The target is a carrier domain-containing protein from Mesorhizobium, and the sequence used here may represent a single domain of it. The binding site spans several helices and adjoining loops, where acidic side chains lie among aromatic and aliphatic ones.

Target sequence: MTLLEIEQLVLKTLNALVAEKVEVSMTTRMRDLGLDSLDYNELATAIESRLGWFVDDYKLWQYESVRHVADAVASQELRTAEPPAVRQLLE

The starting design is a 90-residue minibinder: SRRRRRRRRRPLSPEIEEDFFFYASYLNYRVFRFARNGGDVEELLRLVPRVLRILYERYGRGGDEEAEEVRRQIERMRELFLRRVAAAAA

This is the structural model for those sequences.
């Protein structure tokens, strides 16, 4: 996917997740979107579905803005074979 | 109407949100692996309530407002993952 296509995917997904009247742009801070843990899970799932690789959603929490998330997707920085939760889960 | 964006929810404490994140990440991985590799869908369907019981026992038993919000979040998580398992099995 091109960077533009990735930006559009992230914006579309976030617009579906945010509360009424929240505006989302590339400069919007993630903390201003009012997302909870399950919203981040849905964002990760949308990215995974389109790209076919598993997203490290612990890293996804760390990004300050929508632009940082889109750049991390484009560079595959978010790509992981196995999330930390799997390594740490006790049966 | 079910597709409309929701009004802002009251936030759970960071500790509770981190546990929801942890277990949602785990379930998402298990569904992802099932979708790619196949396997026993009944095992996956049993796993969802087992994980949710952990969150319920830790945070959902109280009579206070936060415990009530935890129970609502557990039901949201149940709906989400049962839907995802069904989609992956189709």
């Amino acid at each position: 996917m091109t960077l533009l296509e990735i930006e559009q995917l992230v914006l579309k997904t976030l617009n579906a997740l945010v509360a009424e009247k929240v505006e989302v742009s590339m400069t919007t801070r993630m903390r201003d979107l009012g997302l909870d843990s399950l919203d981040y899970n849905e964002l990760a799932t949308a990215i995974e579905s389109r790209l076919g690789w598993f997203v490290d959603d612990y890293k996804l929490w760390q990004y300050e803005s929508v632009r940082h998330v889109a750049d991390a997707v484009a560079s595959q920085e978010l790509r992981t074979a196995e999330p930390p939760a799997v390594r740490q889960l006790l049966e | 109407s079910r597709r409309r964006r929701r009004r802002r929810r009251r936030p759970l404490s960071p500790e509770i949100e981190e546990d929801f994140f942890f277990y949602a990440s785990y379930l998402n991985y298990r569904v992802f692996r099932f979708a790619r590799n196949g396997g026993d869908v009944e095992e996956l369907l049993r796993l969802v309530p087992r994980v949710l019981r952990i969150l319920y026992e830790r945070y959902g038993r109280g009579g206070d407002e936060e415990a009530e919000e935890v129970r609502r979040q557990i039901e949201r998580m149940r709906e989400l993952f049962l839907r995802r398992v069904a989609a992956a099995a189709a």

All structures and effects on binding described here are computed predictions, and none is a laboratory measurement.

In the starting complex, binder helix 1 lays Phe21 against target Tyr40, Tyr58 and Trp61, and Phe32 against target Trp53 and Phe54. Binder helix 3 follows the target from Asp36 to Thr45, and the arginine-rich N-terminal loop adds further contacts. Each design is compared with its parent, the best design up to that point.

## Design 1: Q73R

The substitution Q73R in binder helix 3 increases predicted affinity. Gln73 hydrogen-bonds to target Asp36 and rests against Leu38. Arginine keeps the Leu38 contact, forms a salt bridge with Asp36 and adds a hydrogen bond to target Ser37. Nearby, binder Glu17 loses a hydrogen bond to Ser37 but no longer sits close to the like charge of Asp36. A cation probably complements this acidic spot better than a neutral amide does. Q73R is carried forward.

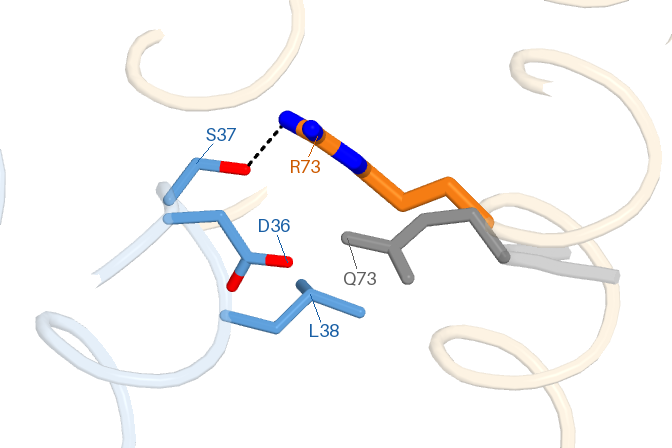
Q73R beside target Asp36, Ser37 and Leu38, with the old side chain in gray, the new one in orange and target residues in blue. Only one of the repeated predictions is pictured each time, with dashes for its possible hydrogen bonds; the description keeps to bonds found in a majority of the models.

## Design 2: R7D, E17R, F32R

With R7D in the N-terminal loop and E17R and F32R in helix 1, predicted affinity decreases sharply. In the parent, binder Arg7 has no stable contact, Glu17 hydrogen-bonds to the backbone of target Ser37, and Phe32 lies against target Glu48, Trp53 and Phe54. The new binder cannot be placed reliably on the target, so its contacts offer no explanation. Lost aromatic packing and an extra cation near binder Arg73 are possible causes.

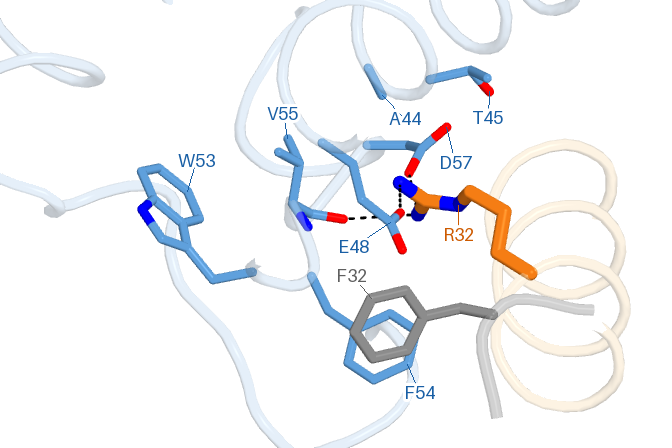
F32R with target residues including Glu48, Trp53 and Phe54.

## Design 3: S25V

S25V in helix 1 causes a large decrease in predicted affinity. The serine hydrogen-bonds to target Asp56, whereas valine only presses against target Asp57 and Pro83. Packing also recedes along the helix, as binder Phe21, Asn28 and Phe32 lose target Tyr40, Phe54 and Glu48, respectively. A β-branched side chain with no polar group may fit poorly in a helix facing these aspartates.

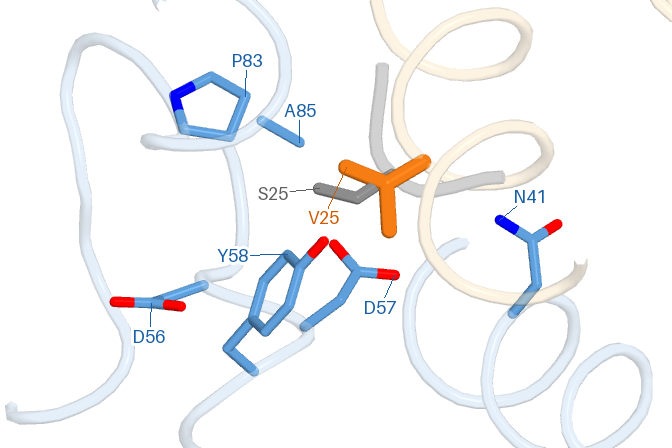
S25V with target residues including Asp56, Asp57 and Pro83.

## Design 4: F21Q, F32V, F81Y

Combining F21Q and F32V in helix 1 with F81Y in helix 3 greatly decreases predicted affinity. Binder Gln21 retains target Tyr58 and Trp61 but gives up Ser37, Tyr40 and Asp57. Binder Val32 reaches Phe54 but no longer Glu48 or Trp53. Tyr81 turns a marginal contact with target Asn41 into a hydrogen bond. The loss of broad rings from the target's aromatic patches probably outweighs that bond, although the individual effects are not separated.

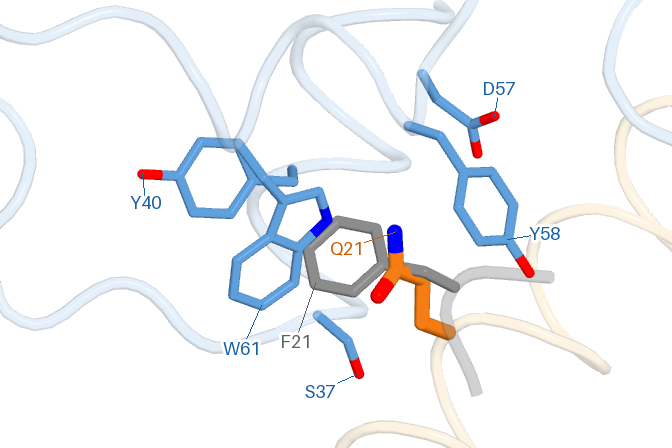
F21Q among target Ser37, Tyr40, Asp57, Tyr58 and Trp61.

## Design 5: N28K, R30E, I54R

N28K and R30E in helix 1, together with I54R in helix 2, increase predicted affinity. Binder Asn28 hydrogen-bonds to target Thr45 and touches Phe54. The longer lysine runs along target Asn41, Ala44, Glu48 and Phe54, forms salt bridges with Glu48 and Asp57, and hydrogen-bonds to the Val55 backbone. Its hydrocarbon stem and charged tip appear well matched to this partly nonpolar, oxygen-rich site.

Binder Glu30 makes no persistent contact and Arg54 only grazes target Leu89, so Lys28 is the likeliest contributor, though this design does not isolate it. All three substitutions pass into the new parent.

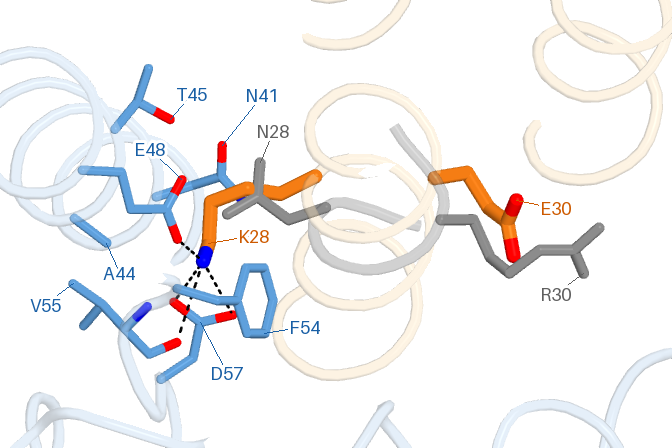
N28K and R30E, with target residues including Glu48, Phe54, Val55 and Asp57.

## Design 6: R54L

R54L in helix 2 leaves predicted affinity essentially unchanged. Arginine brushes target Leu89, and leucine brushes Leu89 and Leu90. The position seems too peripheral for the exchange of charge for hydrophobicity to matter, and the parent is retained.

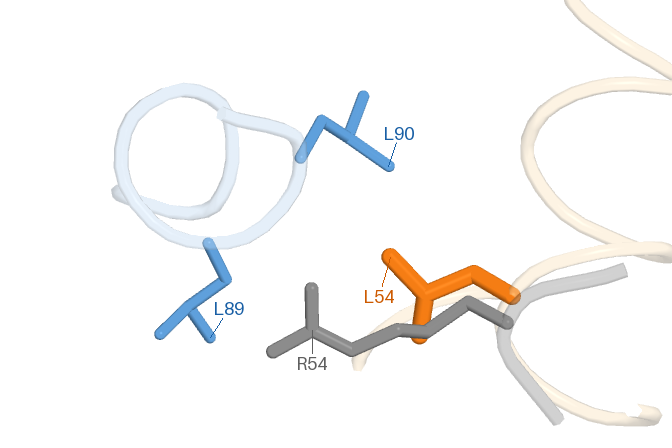
R54L near target Leu89 and Leu90.

## Design 7: R36S

After R36S in helix 1, predicted affinity is about the same. Binder Arg36 has only a glancing contact with target Gly52 in this parent, and serine has no lasting one. Little appears to depend on that contact. The substitution is not kept.

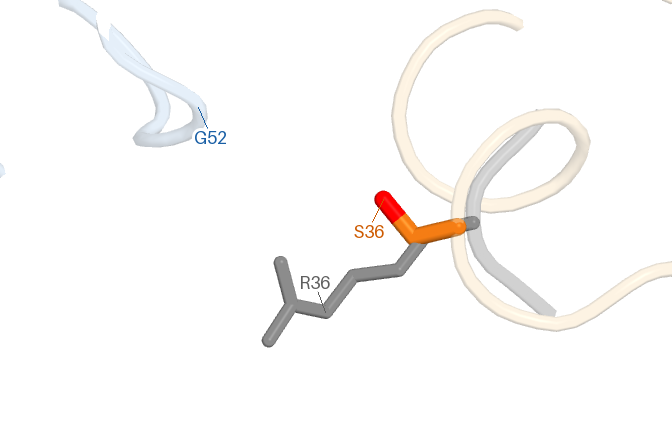
R36S with target Gly52.

## Design 8: K28Q

The single substitution K28Q decreases predicted affinity. Glutamine lies against target Thr45 and Phe54 and hydrogen-bonds to Glu48, but the salt bridges to Glu48 and Asp57 and the bond to the Val55 backbone disappear. Binder Ser25 also lets go of Asp57. This comparison isolates position 28 and suggests that a neutral hydrogen-bond donor cannot replace the charge and reach of lysine.

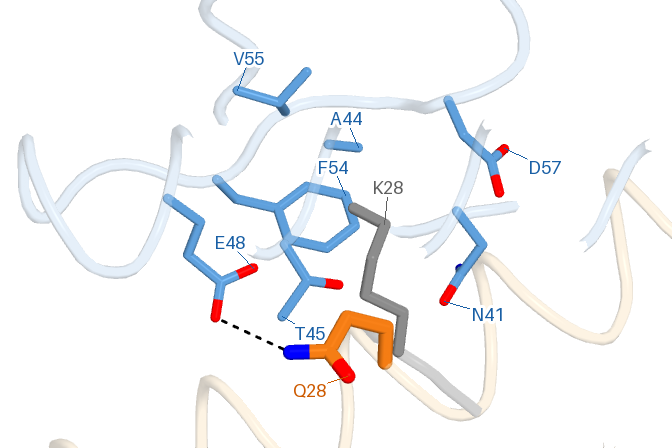
K28Q with target residues including Thr45, Glu48, Phe54 and Asp57.

## Design 9: F21Y, Y26F, K28T

When helix 1 carries F21Y, Y26F and K28T, predicted affinity decreases steeply. Binder Tyr21 keeps most of the phenylalanine's partners but loses target Tyr58, while Phe26 meets target Val86 and Leu90 just as tyrosine does. The greatest change is at binder position 28, where a hydrogen bond to target Asn41 replaces the whole lysine network. The short, uncharged threonine is a plausible main cause, but the ring substitutions may contribute.

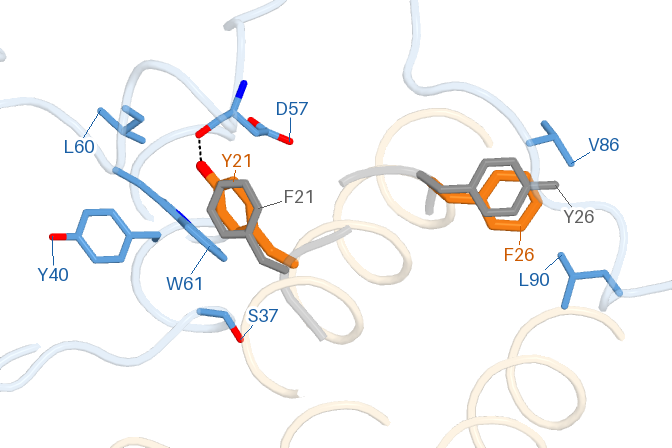
F21Y and Y26F, with target residues including Tyr40, Trp61, Val86 and Leu90.

## Design 10: F21W, R36T, R76H

F21W and R36T in helix 1, with R76H in helix 3, decrease predicted affinity. Binder Trp21 touches the same target residues as phenylalanine, and Thr36 gives up only the faint contact with target Gly52. Binder His76 stays against target Leu38 but lacks the arginine's salt bridges to Asp36 and Asp39, and binder Glu17 loses its hydrogen bonds to Ser37. Weaker pairing with this acidic patch by the shorter, mostly neutral histidine is a reasonable explanation, though a cost from the bulkier tryptophan is not excluded.

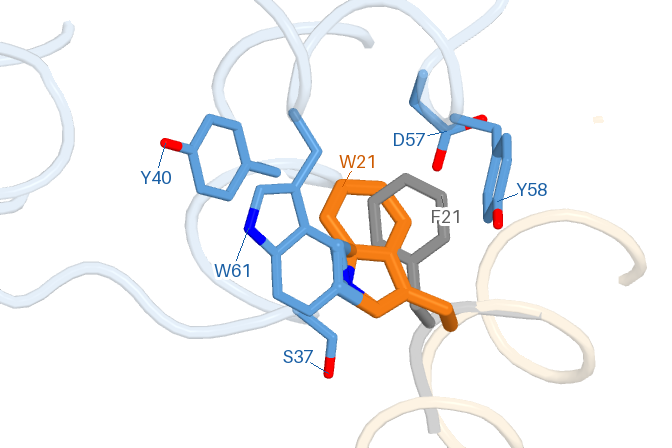
F21W among target Ser37, Tyr40, Asp57, Tyr58 and Trp61.

## Design 11: R4W, F32M, L47F

The set R4W, F32M and L47F produces no appreciable change in predicted affinity. Neither residue at binder loop position 4 engages the target consistently. Met32 preserves the packing against target Glu48, Gly52, Trp53 and Phe54, which suggests that a flexible hydrophobic chain can stand in for the ring. In helix 2, Phe47 gains target Arg87 and Leu90, while binder Lys28 loses its contacts with Phe54 and the Val55 backbone. Gains and losses may cancel, and the parent stays.

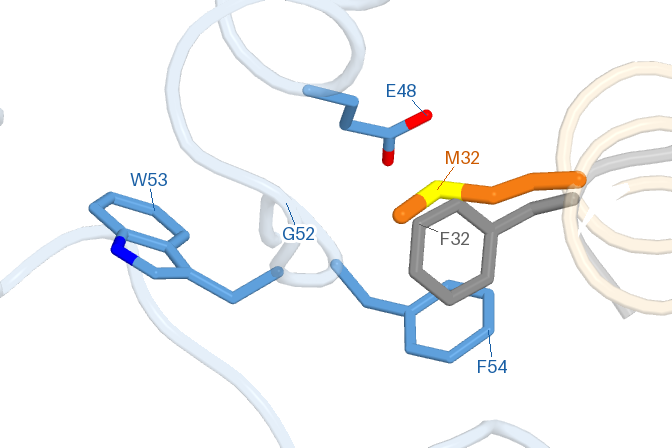
F32M against target Glu48, Gly52, Trp53 and Phe54.

## Design 12: S25N, K28Q, F32R

S25N, K28Q and F32R together bring a large decrease in predicted affinity. Binder Asn25 keeps a hydrogen bond to target Asp57 and adds one to Asn41, but Gln28 merely skims the site that lysine fills. Binder Arg32 forms a salt bridge with target Glu48 and retains Phe54 while losing Gly52 and Trp53. The decrease exceeds that of K28Q alone, so one or both of the other substitutions probably add a cost despite their new polar contacts.

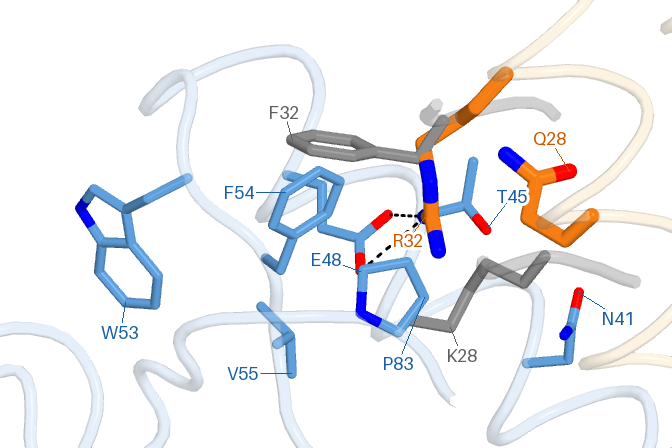
K28Q and F32R, with target residues including Glu48, Trp53 and Phe54.

## Design 13: A24N, K28S, F32W

With A24N, K28S and F32W in helix 1, predicted affinity decreases greatly. Binder Ala24 sits against target Asn41 and hydrogen-bonds to it through the backbone, whereas asparagine bonds to target Ser37 instead. Binder Ser28 contacts Asn41 and Phe54 but cannot form salt bridges, and Trp32 loses target Gly52 and Trp53. Removal of the lysine is again a likely factor. Asn24 may also compete with binder Glu17, whose hydrogen bonds to Ser37 vanish.

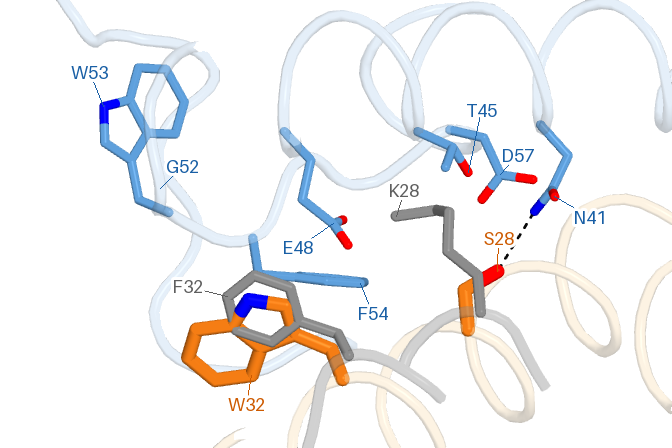
K28S and F32W, with target residues including Asn41, Glu48, Trp53 and Phe54.

## Design 14: F32W, R54I, L80I

On introducing F32W, R54I and L80I, predicted affinity holds roughly steady. Binder Trp32 keeps only target Phe54, and Ile54 remains at the fringe near target Leu89 and Leu90. In helix 3, Ile80 adds target Leu38 to the existing Glu42 contact, and binder Arg84 gains a salt bridge to Glu42. Tryptophan at position 32 is thus tolerated here, possibly with compensation from helix 3, which points toward the other substitutions as the main problem in design 13. The parent is unchanged.

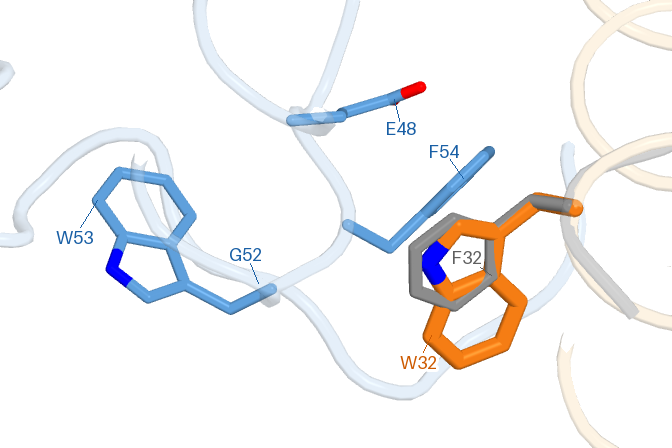
F32W with target Glu48, Gly52, Trp53 and Phe54.

## Design 15: F21M, K28Q, R84P

F21M, K28Q and R84P decrease predicted affinity by a wide margin. Binder Met21 loses target Tyr40, and Gln28 offers hydrogen bonds to target Asn41 and Glu48 in place of the lysine's salt bridges. Pro84 abandons the arginine's hydrogen bonds to target Asn41 and Thr45 and, lacking a backbone amide hydrogen, may also disturb helix 3. These losses plausibly compound the cost seen with K28Q alone.

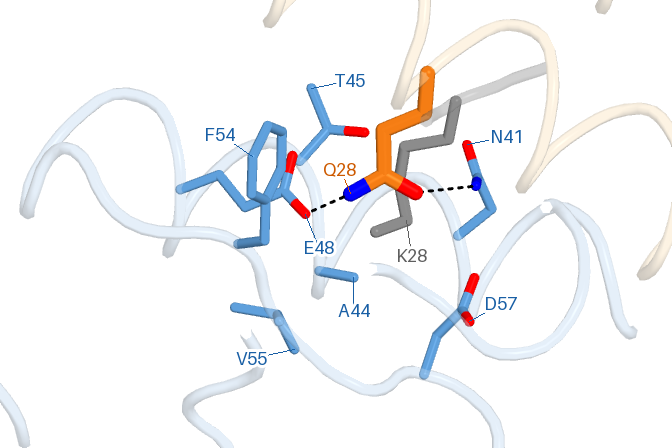
K28Q with target residues including Asn41, Glu48 and Asp57.

## Design 16: R53E

The charge reversal R53E in helix 2 has no clear effect on predicted affinity. Neither side chain maintains a contact with the target, which is consistent with a position outside the interface. It is not carried forward.

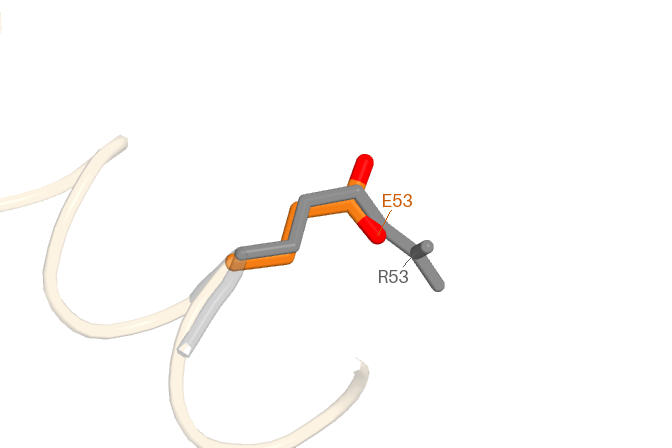
R53E, with no target residue near enough to be drawn.

## Design 17: S25Y, R50K, R54L

With S25Y in helix 1 and R50K and R54L in helix 2, predicted affinity increases. Binder Ser25 contacts only target Asp57. Tyrosine gives up the hydrogen bond to that residue but spreads across target Phe54, Asp56, Asp57, Tyr58 and Pro84. Lys50 loses a slight contact with target Leu90, Leu54 still only grazes Leu89, and binder Phe32 parts from Glu48.

Because R54L alone is neutral and position 50 is peripheral, Tyr25 is the most probable source of the gain, although it is not tested alone. Its long, flat side chain may cover surface that serine, valine and asparagine cannot reach. All three substitutions are kept.

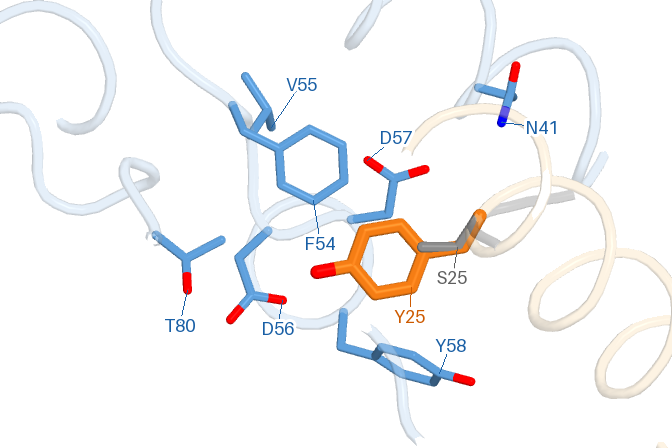
S25Y with target residues including Phe54, Asp56, Asp57 and Tyr58.

## Final design and target preferences

Design 17 is the best overall, with a large increase in predicted affinity over the start and a confidently modelled interface. It differs from the starting design by S25Y, N28K, R30E, R50K, I54L and Q73R.

Final sequence: SRRRRRRRRRPLSPEIEEDFFFYAYYLKYEVFRFARNGGDVEELLRLVPKVLRLLYERYGRGGDEEAEEVRRRIERMRELFLRRVAAAAA

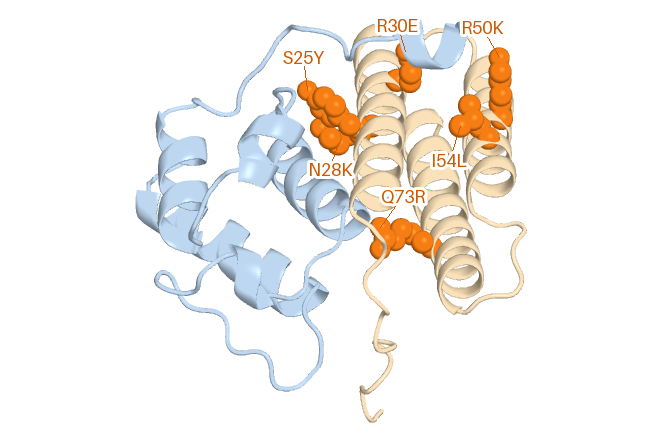
The final complex, with the target in pale blue, the binder in pale orange and side chains that differ from the start as orange spheres.

The predictions favor cations placed directly against the target's carboxylates. The best-supported are binder Lys28, between target Glu48 and Asp57, and binder Arg73, at target Asp36. Binder Arg9 and Arg76 also pair with target Asp36 and Asp39, and Arg84 hydrogen-bonds to target Asn41 and Thr45, though none of these is varied alone.

Along helix 1, the predictions favor large hydrophobic side chains on the target's aromatic patches: Phe21 against target Tyr58 and Trp61, Tyr25 against Phe54 and Tyr58, and Phe32 against Trp53 and Phe54. Methionine and tryptophan appear acceptable at position 32, and the small Ala24 fits closely against target Asn41. Binder positions 36, 53 and 54 are indifferent to the substitutions tried.

The clearest things to avoid are a neutral residue in place of Lys28 and valine at position 25. Evidence from combined substitutions also argues against replacing Phe21, Arg76 or Arg84, and against valine or arginine at position 32.